# Exploring a nanobody interface with an Algoriphagus DUF4174 protein

The target is a DUF4174 domain-containing protein from Algoriphagus: MNWLIAFVFMSLFQKDCVPEDLLWKHRILIYTGEGDFSAWLSEDLAKDLTTRKLLYFQFREYKLRNSNFKEPIQSVAFLRKLELDPTVKEKWVLIGLDGGIKNSGIGTPTPAAIFRIIDAMPMRQFEIRPGDK

The starting binder is a nanobody: EVQLVESGGGLVQPGGSLRLSCAASGSISSVNSAAWYRQAPGKGRELVAGIGTSRYTNYADSVKGRFTISRDNAKNTLYLQMNSLRPEDTAVYYCAFSIRPRGSSEYTPYWGQGTLVTVSS

Backbone model:
């Protein structure tokens, strides 16, 4: 197959999102574990998530269980961001707009705790000043 | 101290082209990702395009196919090639770099001063 044709086909078939596709568009919470994630699924959070550009990805047993992102993802690429130690069964990471890991933790993250971390970020501070939305 | 210097803005007719540049200098330990934002009068700042340390890029829907973001890592310089410009592209354009300064463990955003692009007959 001609490399030019293969390049065009790759562009046409590049459908599954990796974390790098979200650079400067979204902050990313990645969670794996068996904890109660139901607080994240409340429709009452929709505005708070949107204003912070936050997408969450809840994994269980290496499978995506819940997200507010509507398109297909490459789950391995997201799970790799967790940098799991074999002994760790529950972990989360928070990735900033610039693609850097800004915080991480063991246990089940709450929306309030994650929002506090985001609201303290320098980039978030610029977003909430008058005239920046 | 880190400094960002933007250039390349100006007045251009609809359908025209401009190339913006933004050079980062100073006490830089590493550069992660970078972006162009714009802010029209009376409006909020919006993302135009982002680029990672590799070649991953993303664009606002309104500029896809017309604008191309690129970077020169050796010069810590970010570019925005803007083609087929429209009056609605009129804005102050800001570069942003995610930079870890020397002596810091954290990446933080640095913004340029902005460069004005006016698309008008």
């Amino acid at each position: 197959m001609n490399w030019l044709i293969a390049f065009v086909f790759m562009s046409l078939f590049q459908k599954d999102c990796v974390p790098e596709d979200l650079l400067w568009k979204h902050r990313i919470l990645i969670y794996t574990g068996e904890g109660d994630f139901s607080a994240w699924l409340s429709e009452d959070l929709a505005k708070d998530l949107t204003t912070r550009k936050l997408l969450y990805f809840q994994f269980r047993e290496y499978k995506l269980r819940n997200s507010n992102f509507k398109e297909p993802i490459q789950s391995v690429a997201f799970l790799r961001k967790l940098e799991l130690d074999p002994t760790v069964k529950e972990k989360w990471v928070l990735i900033g707009l610039d693609g850097g890991i800004k915080n991480s933790g063991i246990g089940t993250p709450t929306p309030a705790a994650i929002f506090r971390i985001i609201d303290a970020m320098p980039m978030r501070q610029f977003e909430i000043r008058p005239g920046d939305k | 101290e880190v400094q960002l210097v933007e250039s390349g803005g100006g007045l251009v007719q609809p359908g025209g082209s401009l190339r913006l540049s933004c050079a980062a200098s100073g006490s830089i330990s590493s550069v992660n990702s970078a972006a162009w934002y714009r802010q029209a009068p009376g409006k909020g700042r919006e993302l135009v395009a982002g680029i990672g340390t590799s070649r991953y890029t993303n664009y606002a829907d309104s500029v896809k196919g017309r604008f191309t973001i690129s970077r020169d890592n050796a010069k810590n310089t970010l570019y925005l090639q803007m083609n087929s410009l429209r009056p609605e592209d009129t804005a102050v354009y800001y570069c942003a770099f995610s930079i870890r300064p020397r002596g810091s463990s954290e990446y933080t955003p640095y913004w340029g001063q902005g460069t004005l692009v006016t698309v008008s007959s």

Numbering runs sequentially along each chain, without an antibody scheme. The site includes the target's stretch from Val18 to Lys25, a loop around Asp98, and a helix bearing Met123 and Phe126. The nanobody meets it with its three binding loops (CDR1, CDR2 and CDR3) and part of its framework.

All structures and outcomes here are computed predictions, plausible but untested. Each candidate is compared with the template, the best design so far.

## Ser98 to Tyr

The binder's Ser98, in CDR3, rests against the target's Asp98 and hydrogen bonds to it. True or false: Ser98 to Tyr would favor binding.

Prediction: False; it would strongly disfavor binding.

The model finds no reliable pose. Tyrosine keeps a hydroxyl, but at the end of a large ring, probably too far out to preserve the bond.

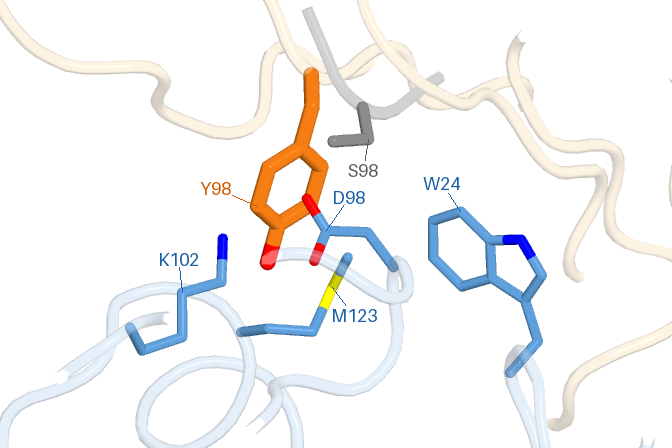
Ser98 to Tyr near the target's Trp24, Asp98, Lys102 and Met123, with the old side chain gray, the new one orange and target residues blue. The close-ups each come from a single predicted structure, whose polar contacts are dashed; the description keeps to bonds found in a majority of the models.

## Gly50 to Arg

The binder's Gly50, in CDR2, only grazes the target's Trp24. Could Gly50 to Arg give a tighter hold?

Prediction: No, a looser hold.

The candidate's placement is uncertain. Glycine has no side chain, and a long, charged one may not fit so near Trp24.

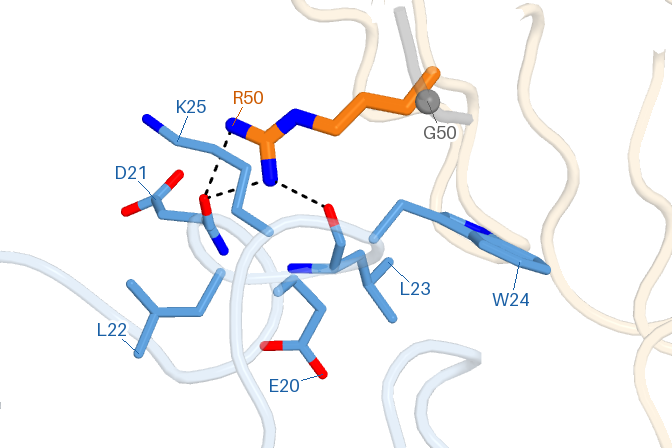
Gly50 to Arg beside target residues Glu20 through Lys25.

## Ser54 to Glu

The binder's Ser54, in CDR2, has no lasting contact with the target. Is Ser54 to Glu likely to harm binding?

Prediction: No, it is likely beneficial.

Glu54 makes no lasting contact either, although the binder's Asn58 gains a hydrogen bond to the backbone of the target's Asp21. The loop may settle differently, but the contacts offer no direct explanation. This candidate becomes the template.

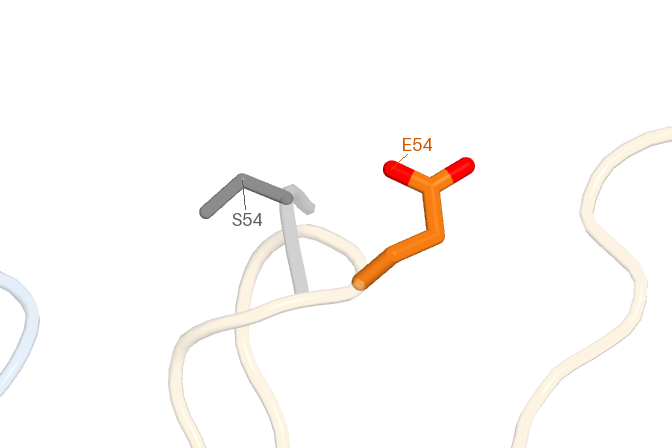
Ser54 to Glu, with the old binder overlaid on the new pose and no target residue near enough to draw.

## Gly50 to Leu and Gly52 to Val

In CDR2, Gly50 brushes the target's Trp24 and Gly52 brushes its Leu23. True or false: Gly50 to Leu with Gly52 to Val would favor binding.

Prediction: False; the pair would strongly disfavor binding.

No dependable pose emerges. Hydrophobic side chains suit these neighbors chemically, but branched ones may lack room. Either replacement, or both, could be responsible.

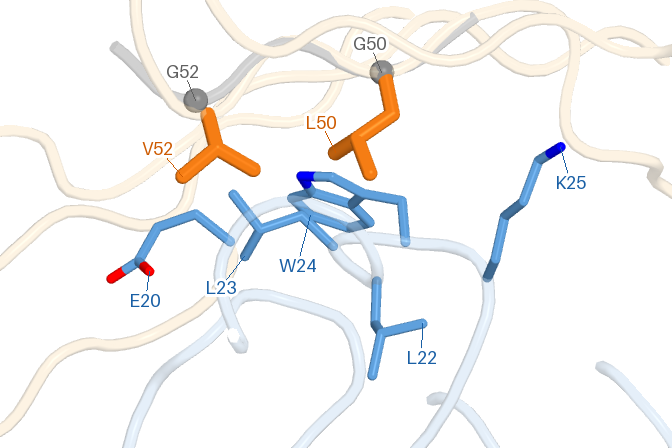
Gly50 to Leu and Gly52 to Val, overlaid on the template's pose near the target's Leu23, Trp24 and Lys25.

## Asn58 to Met

The binder's Asn58, in CDR2, hydrogen bonds to the target backbone at Asp21 and Leu23 and leans on Lys25. Could Asn58 to Met tighten the hold?

Prediction: No, the hold becomes much looser.

Met58 still touches Lys25, but the hydrogen bonds disappear, as does the one from the backbone of the binder's Tyr59 to Lys25. Methionine lacks asparagine's amide, which probably pins CDR2 to the target's main chain.

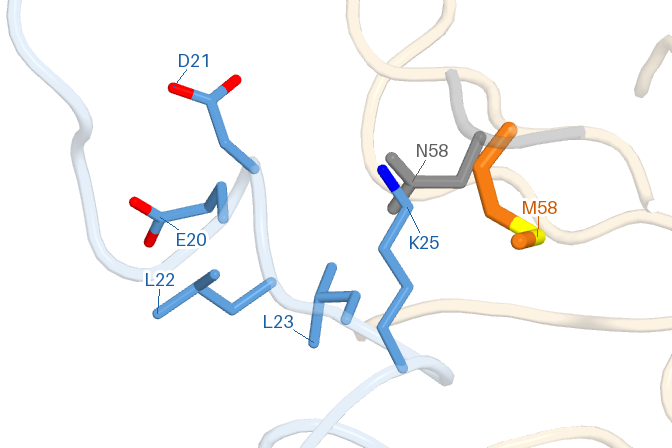
Asn58 to Met beside the target's Asp21, Leu23 and Lys25.

## Gly50 to Ala and Tyr56 to Arg

The binder's Gly50 skims the target's Trp24, while Tyr56, also in CDR2, lies against Val18 and Glu20. Is Gly50 to Ala with Tyr56 to Arg likely to harm binding?

Prediction: No, it is likely neutral.

Ala50 packs against Leu23 and Trp24. Arg56 keeps tyrosine's partners and adds a salt bridge to Asp21, and the binder's Pro109 reaches Trp24. However, the binder loses Ser33's packing against Trp24 and the backbone hydrogen bonds from Ala34 to Trp24 and Tyr59 to Lys25. Gains and losses appear to cancel, and the template stays.

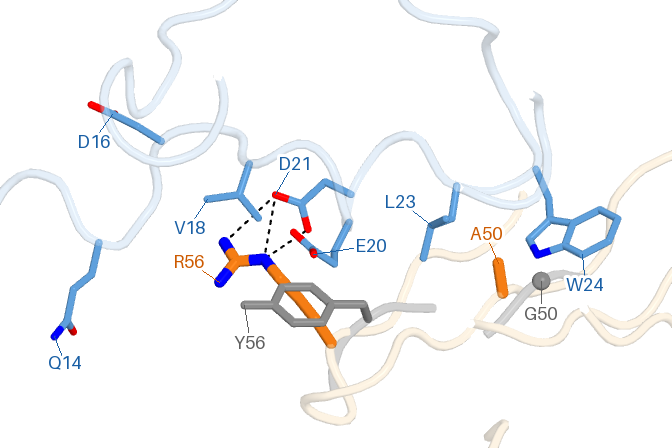
Gly50 to Ala and Tyr56 to Arg near the target's Val18, Glu20, Asp21, Leu23 and Trp24.

## Ser98 to His

The template still pairs its Ser98 with the target's Asp98. True or false: Ser98 to His would favor binding.

Prediction: False; binding would suffer greatly.

The model cannot place this candidate reliably. Histidine can donate a hydrogen bond, but its ring, like tyrosine's, probably needs more space than is available.

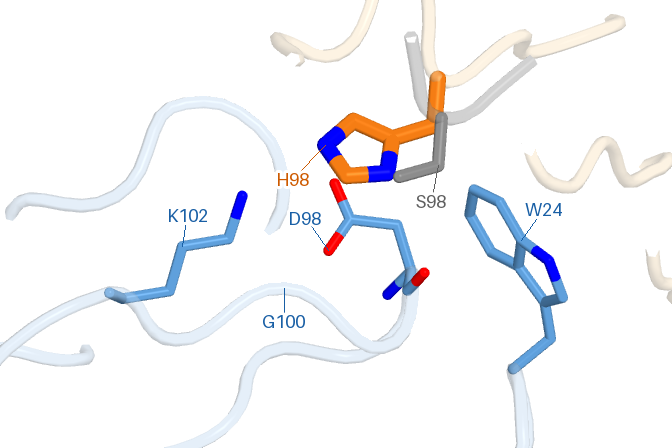
Ser98 to His near the target's Trp24, Asp98, Gly100 and Lys102.

## Ser33 to Phe

The binder's Ser33, in CDR1, nestles against the target's Leu23 and Trp24, hydrogen bonding to Trp24 and the backbone of Asp98. Could Ser33 to Phe strengthen the hold?

Prediction: No, it weakens the hold considerably.

No convincing pose remains. Phenylalanine removes the hydroxyl that links these two parts of the target, a likely cause, and may also crowd them.

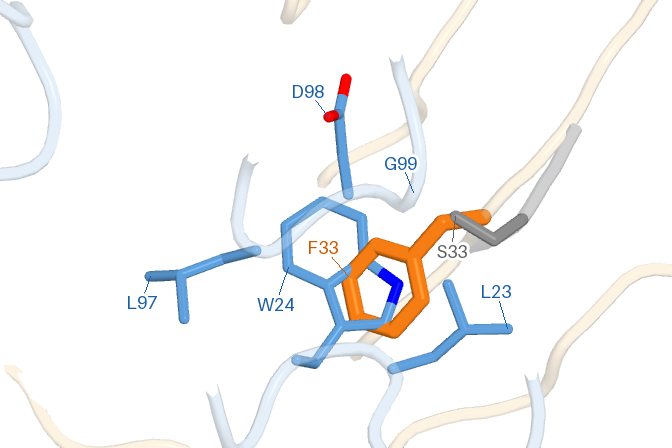
Ser33 to Phe, overlaid on the template's pose near the target's Leu23, Trp24 and Asp98.

## Ser33 to Lys

The binder's Ser33 bonds to the target's Trp24 and the backbone of the acidic Asp98. Is Ser33 to Lys likely to harm binding?

Prediction: Yes, it is likely very harmful.

The pose is again uncertain. A positive charge could complement Asp98, but lysine's distant amine presumably cannot reproduce serine's close-in bonds.

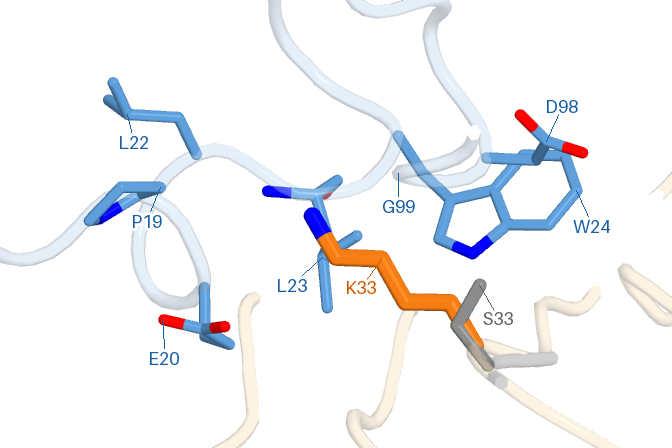
Ser33 to Lys, overlaid on the template's pose near the target's Glu20, Trp24 and Asp98.

## Ser33 to Tyr

The hydroxyl of the binder's Ser33 reaches the target's Trp24 and Asp98. True or false: Ser33 to Tyr would favor binding.

Prediction: False; it would weaken binding sharply.

The model settles on no trustworthy arrangement. Having a hydroxyl is apparently not enough when it sits so far from the backbone.

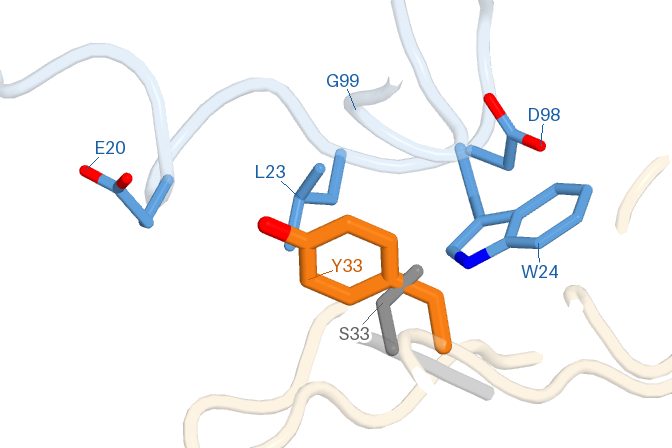
Ser33 to Tyr near the target's Leu23, Trp24 and Asp98.

## Ser98 to Tyr with Glu54 present

The binder's Ser98 hydrogen bonds to the target's Asp98, and the template now carries Glu54. Could Ser98 to Tyr give a tighter hold in this setting?

Prediction: No, a far looser hold.

As before, there is no reliable pose. The change in CDR2 seems to do nothing to accommodate a ring in CDR3.

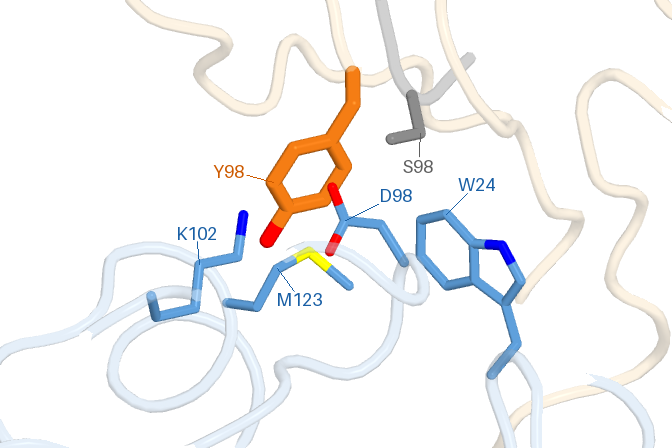
Ser98 to Tyr among the target's Trp24, Asp98, Lys102 and Met123.

## Ser33 to Leu

Besides its hydrogen bonds, the binder's Ser33 touches the target's hydrophobic Leu23 and Trp24. Is Ser33 to Leu likely to harm binding?

Prediction: Yes, the expected harm is large.

The candidate has no well-defined placement. Any hydrophobic packing leucine offers probably cannot make up for the lost bonds.

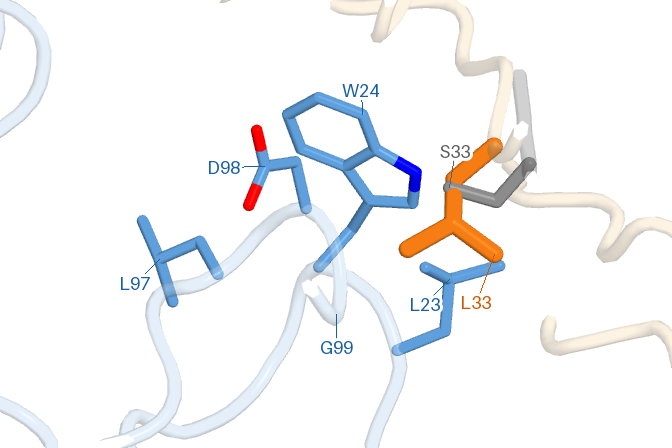
Ser33 to Leu, close to the target's Leu23, Trp24, Leu97 and Asp98.

## Ser33 to Ala

Alanine is serine without the hydroxyl, the group that Ser33 presents to the target's Trp24 and Asp98. True or false: Ser33 to Ala would favor binding.

Prediction: False; it would strongly disfavor binding.

Even this small side chain yields no dependable pose. Crowding alone therefore cannot explain the results at position 33; the shared problem is most likely the loss of a precisely placed hydroxyl.

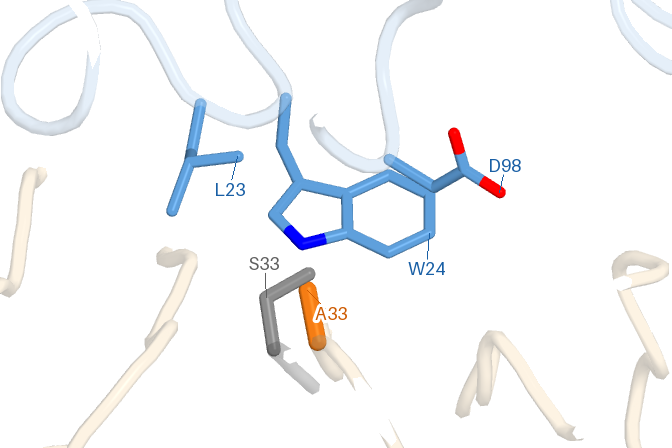
Ser33 to Ala beside the target's Leu23, Trp24 and Asp98.

## Pro109 to Ile

The binder's Pro109, in CDR3, rests on the target's Met123. Could Pro109 to Ile give a tighter hold?

Prediction: Yes, a much tighter hold.

Ile109 keeps Met123 and also reaches Trp24 and Asp98, while the binder's Tyr37 gains contact with Met123. The branched hydrophobic side chain probably fills the space between these target residues better than proline's compact ring. Ile109 joins Glu54 in the template.

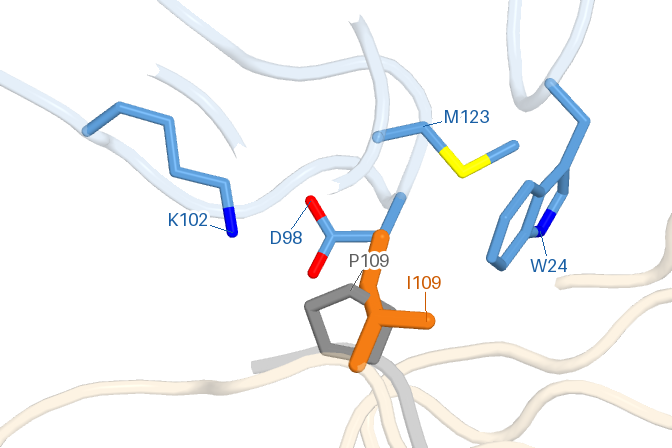
Pro109 to Ile among the target's Trp24, Asp98, Lys102 and Met123.

## Ala35 to Thr and Tyr56 to Val

The binder's Ala35, in CDR1, sits against the target's Trp24, and its Tyr56 now covers Val18, Glu20 and Asp21. Is Ala35 to Thr with Tyr56 to Val likely to harm binding?

Prediction: Yes, it is likely very harmful.

No credible pose is found. Threonine may crowd Trp24, and valine may lack the reach of tyrosine or arginine, but their effects cannot be separated.

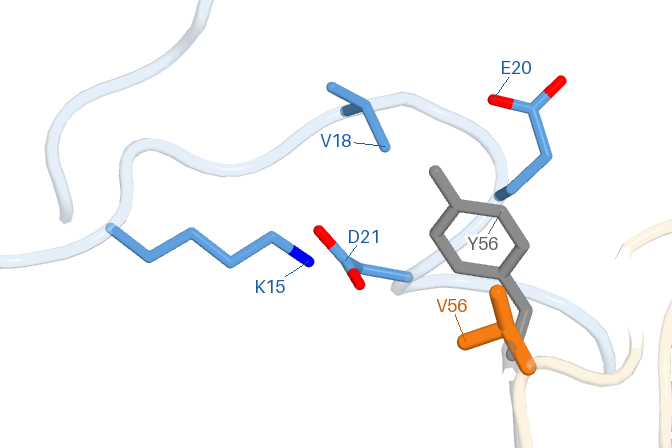
Tyr56 to Val, overlaid on the template's pose near the target's Val18, Glu20 and Asp21.

## Asn32 to Arg and Ala96 to Val

The binder's Asn32, in CDR1, hydrogen bonds to the backbone of the target's Asp98. Its Ala96, in CDR3, touches Trp24. True or false: Asn32 to Arg with Ala96 to Val would favor binding.

Prediction: True.

Arg32 trades that bond for a salt bridge with Asp98 and lies along Gly99 and Gly100, though near the similarly charged Lys102. Val96 touches both Trp24 and Phe126. The binder's Tyr37, Arg45 and Tyr94 also engage Phe126, with Arg45 hydrogen bonding to its backbone. Some packing is lost: binder Tyr56 leaves Asp21, Ile109 leaves Trp24, and Trp111 leaves Met123.

Charge pairing and fuller coverage of Phe126 plausibly outweigh these losses, although neither replacement can be credited alone. Both enter the template.

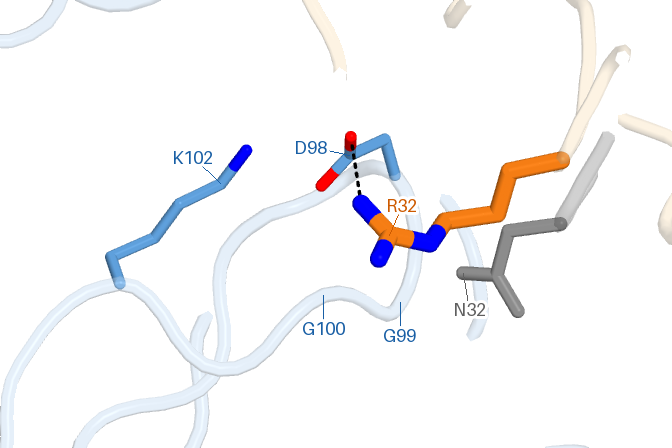
Asn32 to Arg beside the target's Asp98, Gly99, Gly100 and Lys102.

## The resulting design

The best design carries Arg32, Glu54, Val96 and Ile109. It has a confidently modelled interface and is predicted to bind far better than the starting nanobody.

Its sequence is: EVQLVESGGGLVQPGGSLRLSCAASGSISSVRSAAWYRQAPGKGRELVAGIGTERYTNYADSVKGRFTISRDNAKNTLYLQMNSLRPEDTAVYYCVFSIRPRGSSEYTIYWGQGTLVTVSS

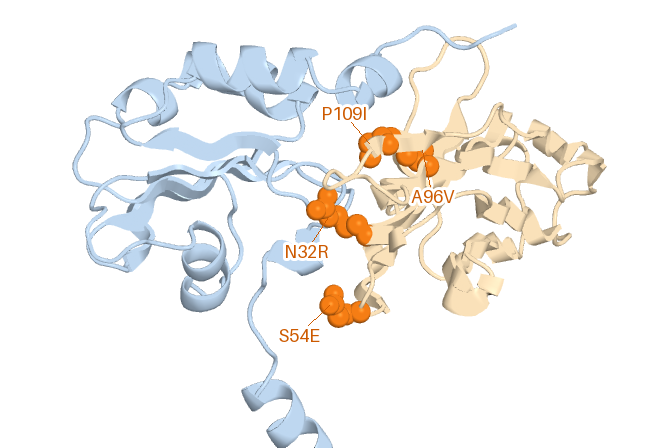
The whole final complex, with the target pale blue, the binder pale orange and side chains that differ from the start as orange spheres.

## What this target wants

The predictions favor a close fit around the target's Trp24, supplied by binder residues Ser33, Ala35, Tyr37, Leu47 and Val96. Beside it, Met123 and Phe126 suit hydrophobic cover from Tyr37, Tyr94, Val96, Ile109 and Trp111. Isoleucine at 109 gives the largest predicted gain.

They also favor precise polar contacts: serine at binder position 33 for Trp24 and the Asp98 backbone, serine at 98 for Asp98, and asparagine at 58 for the Asp21 and Leu23 backbone. Arginine at 32 is favored together with valine at 96, and glutamate at 54 appears to help indirectly.

The modelled results argue against replacing Ser33, putting rings at 98, or removing the amide at 58. Position 50 seems best kept small, and threonine at 35 with valine at 56 is a pairing to avoid. Even a new salt bridge may bring no predicted gain when existing hydrogen bonds are lost along with it.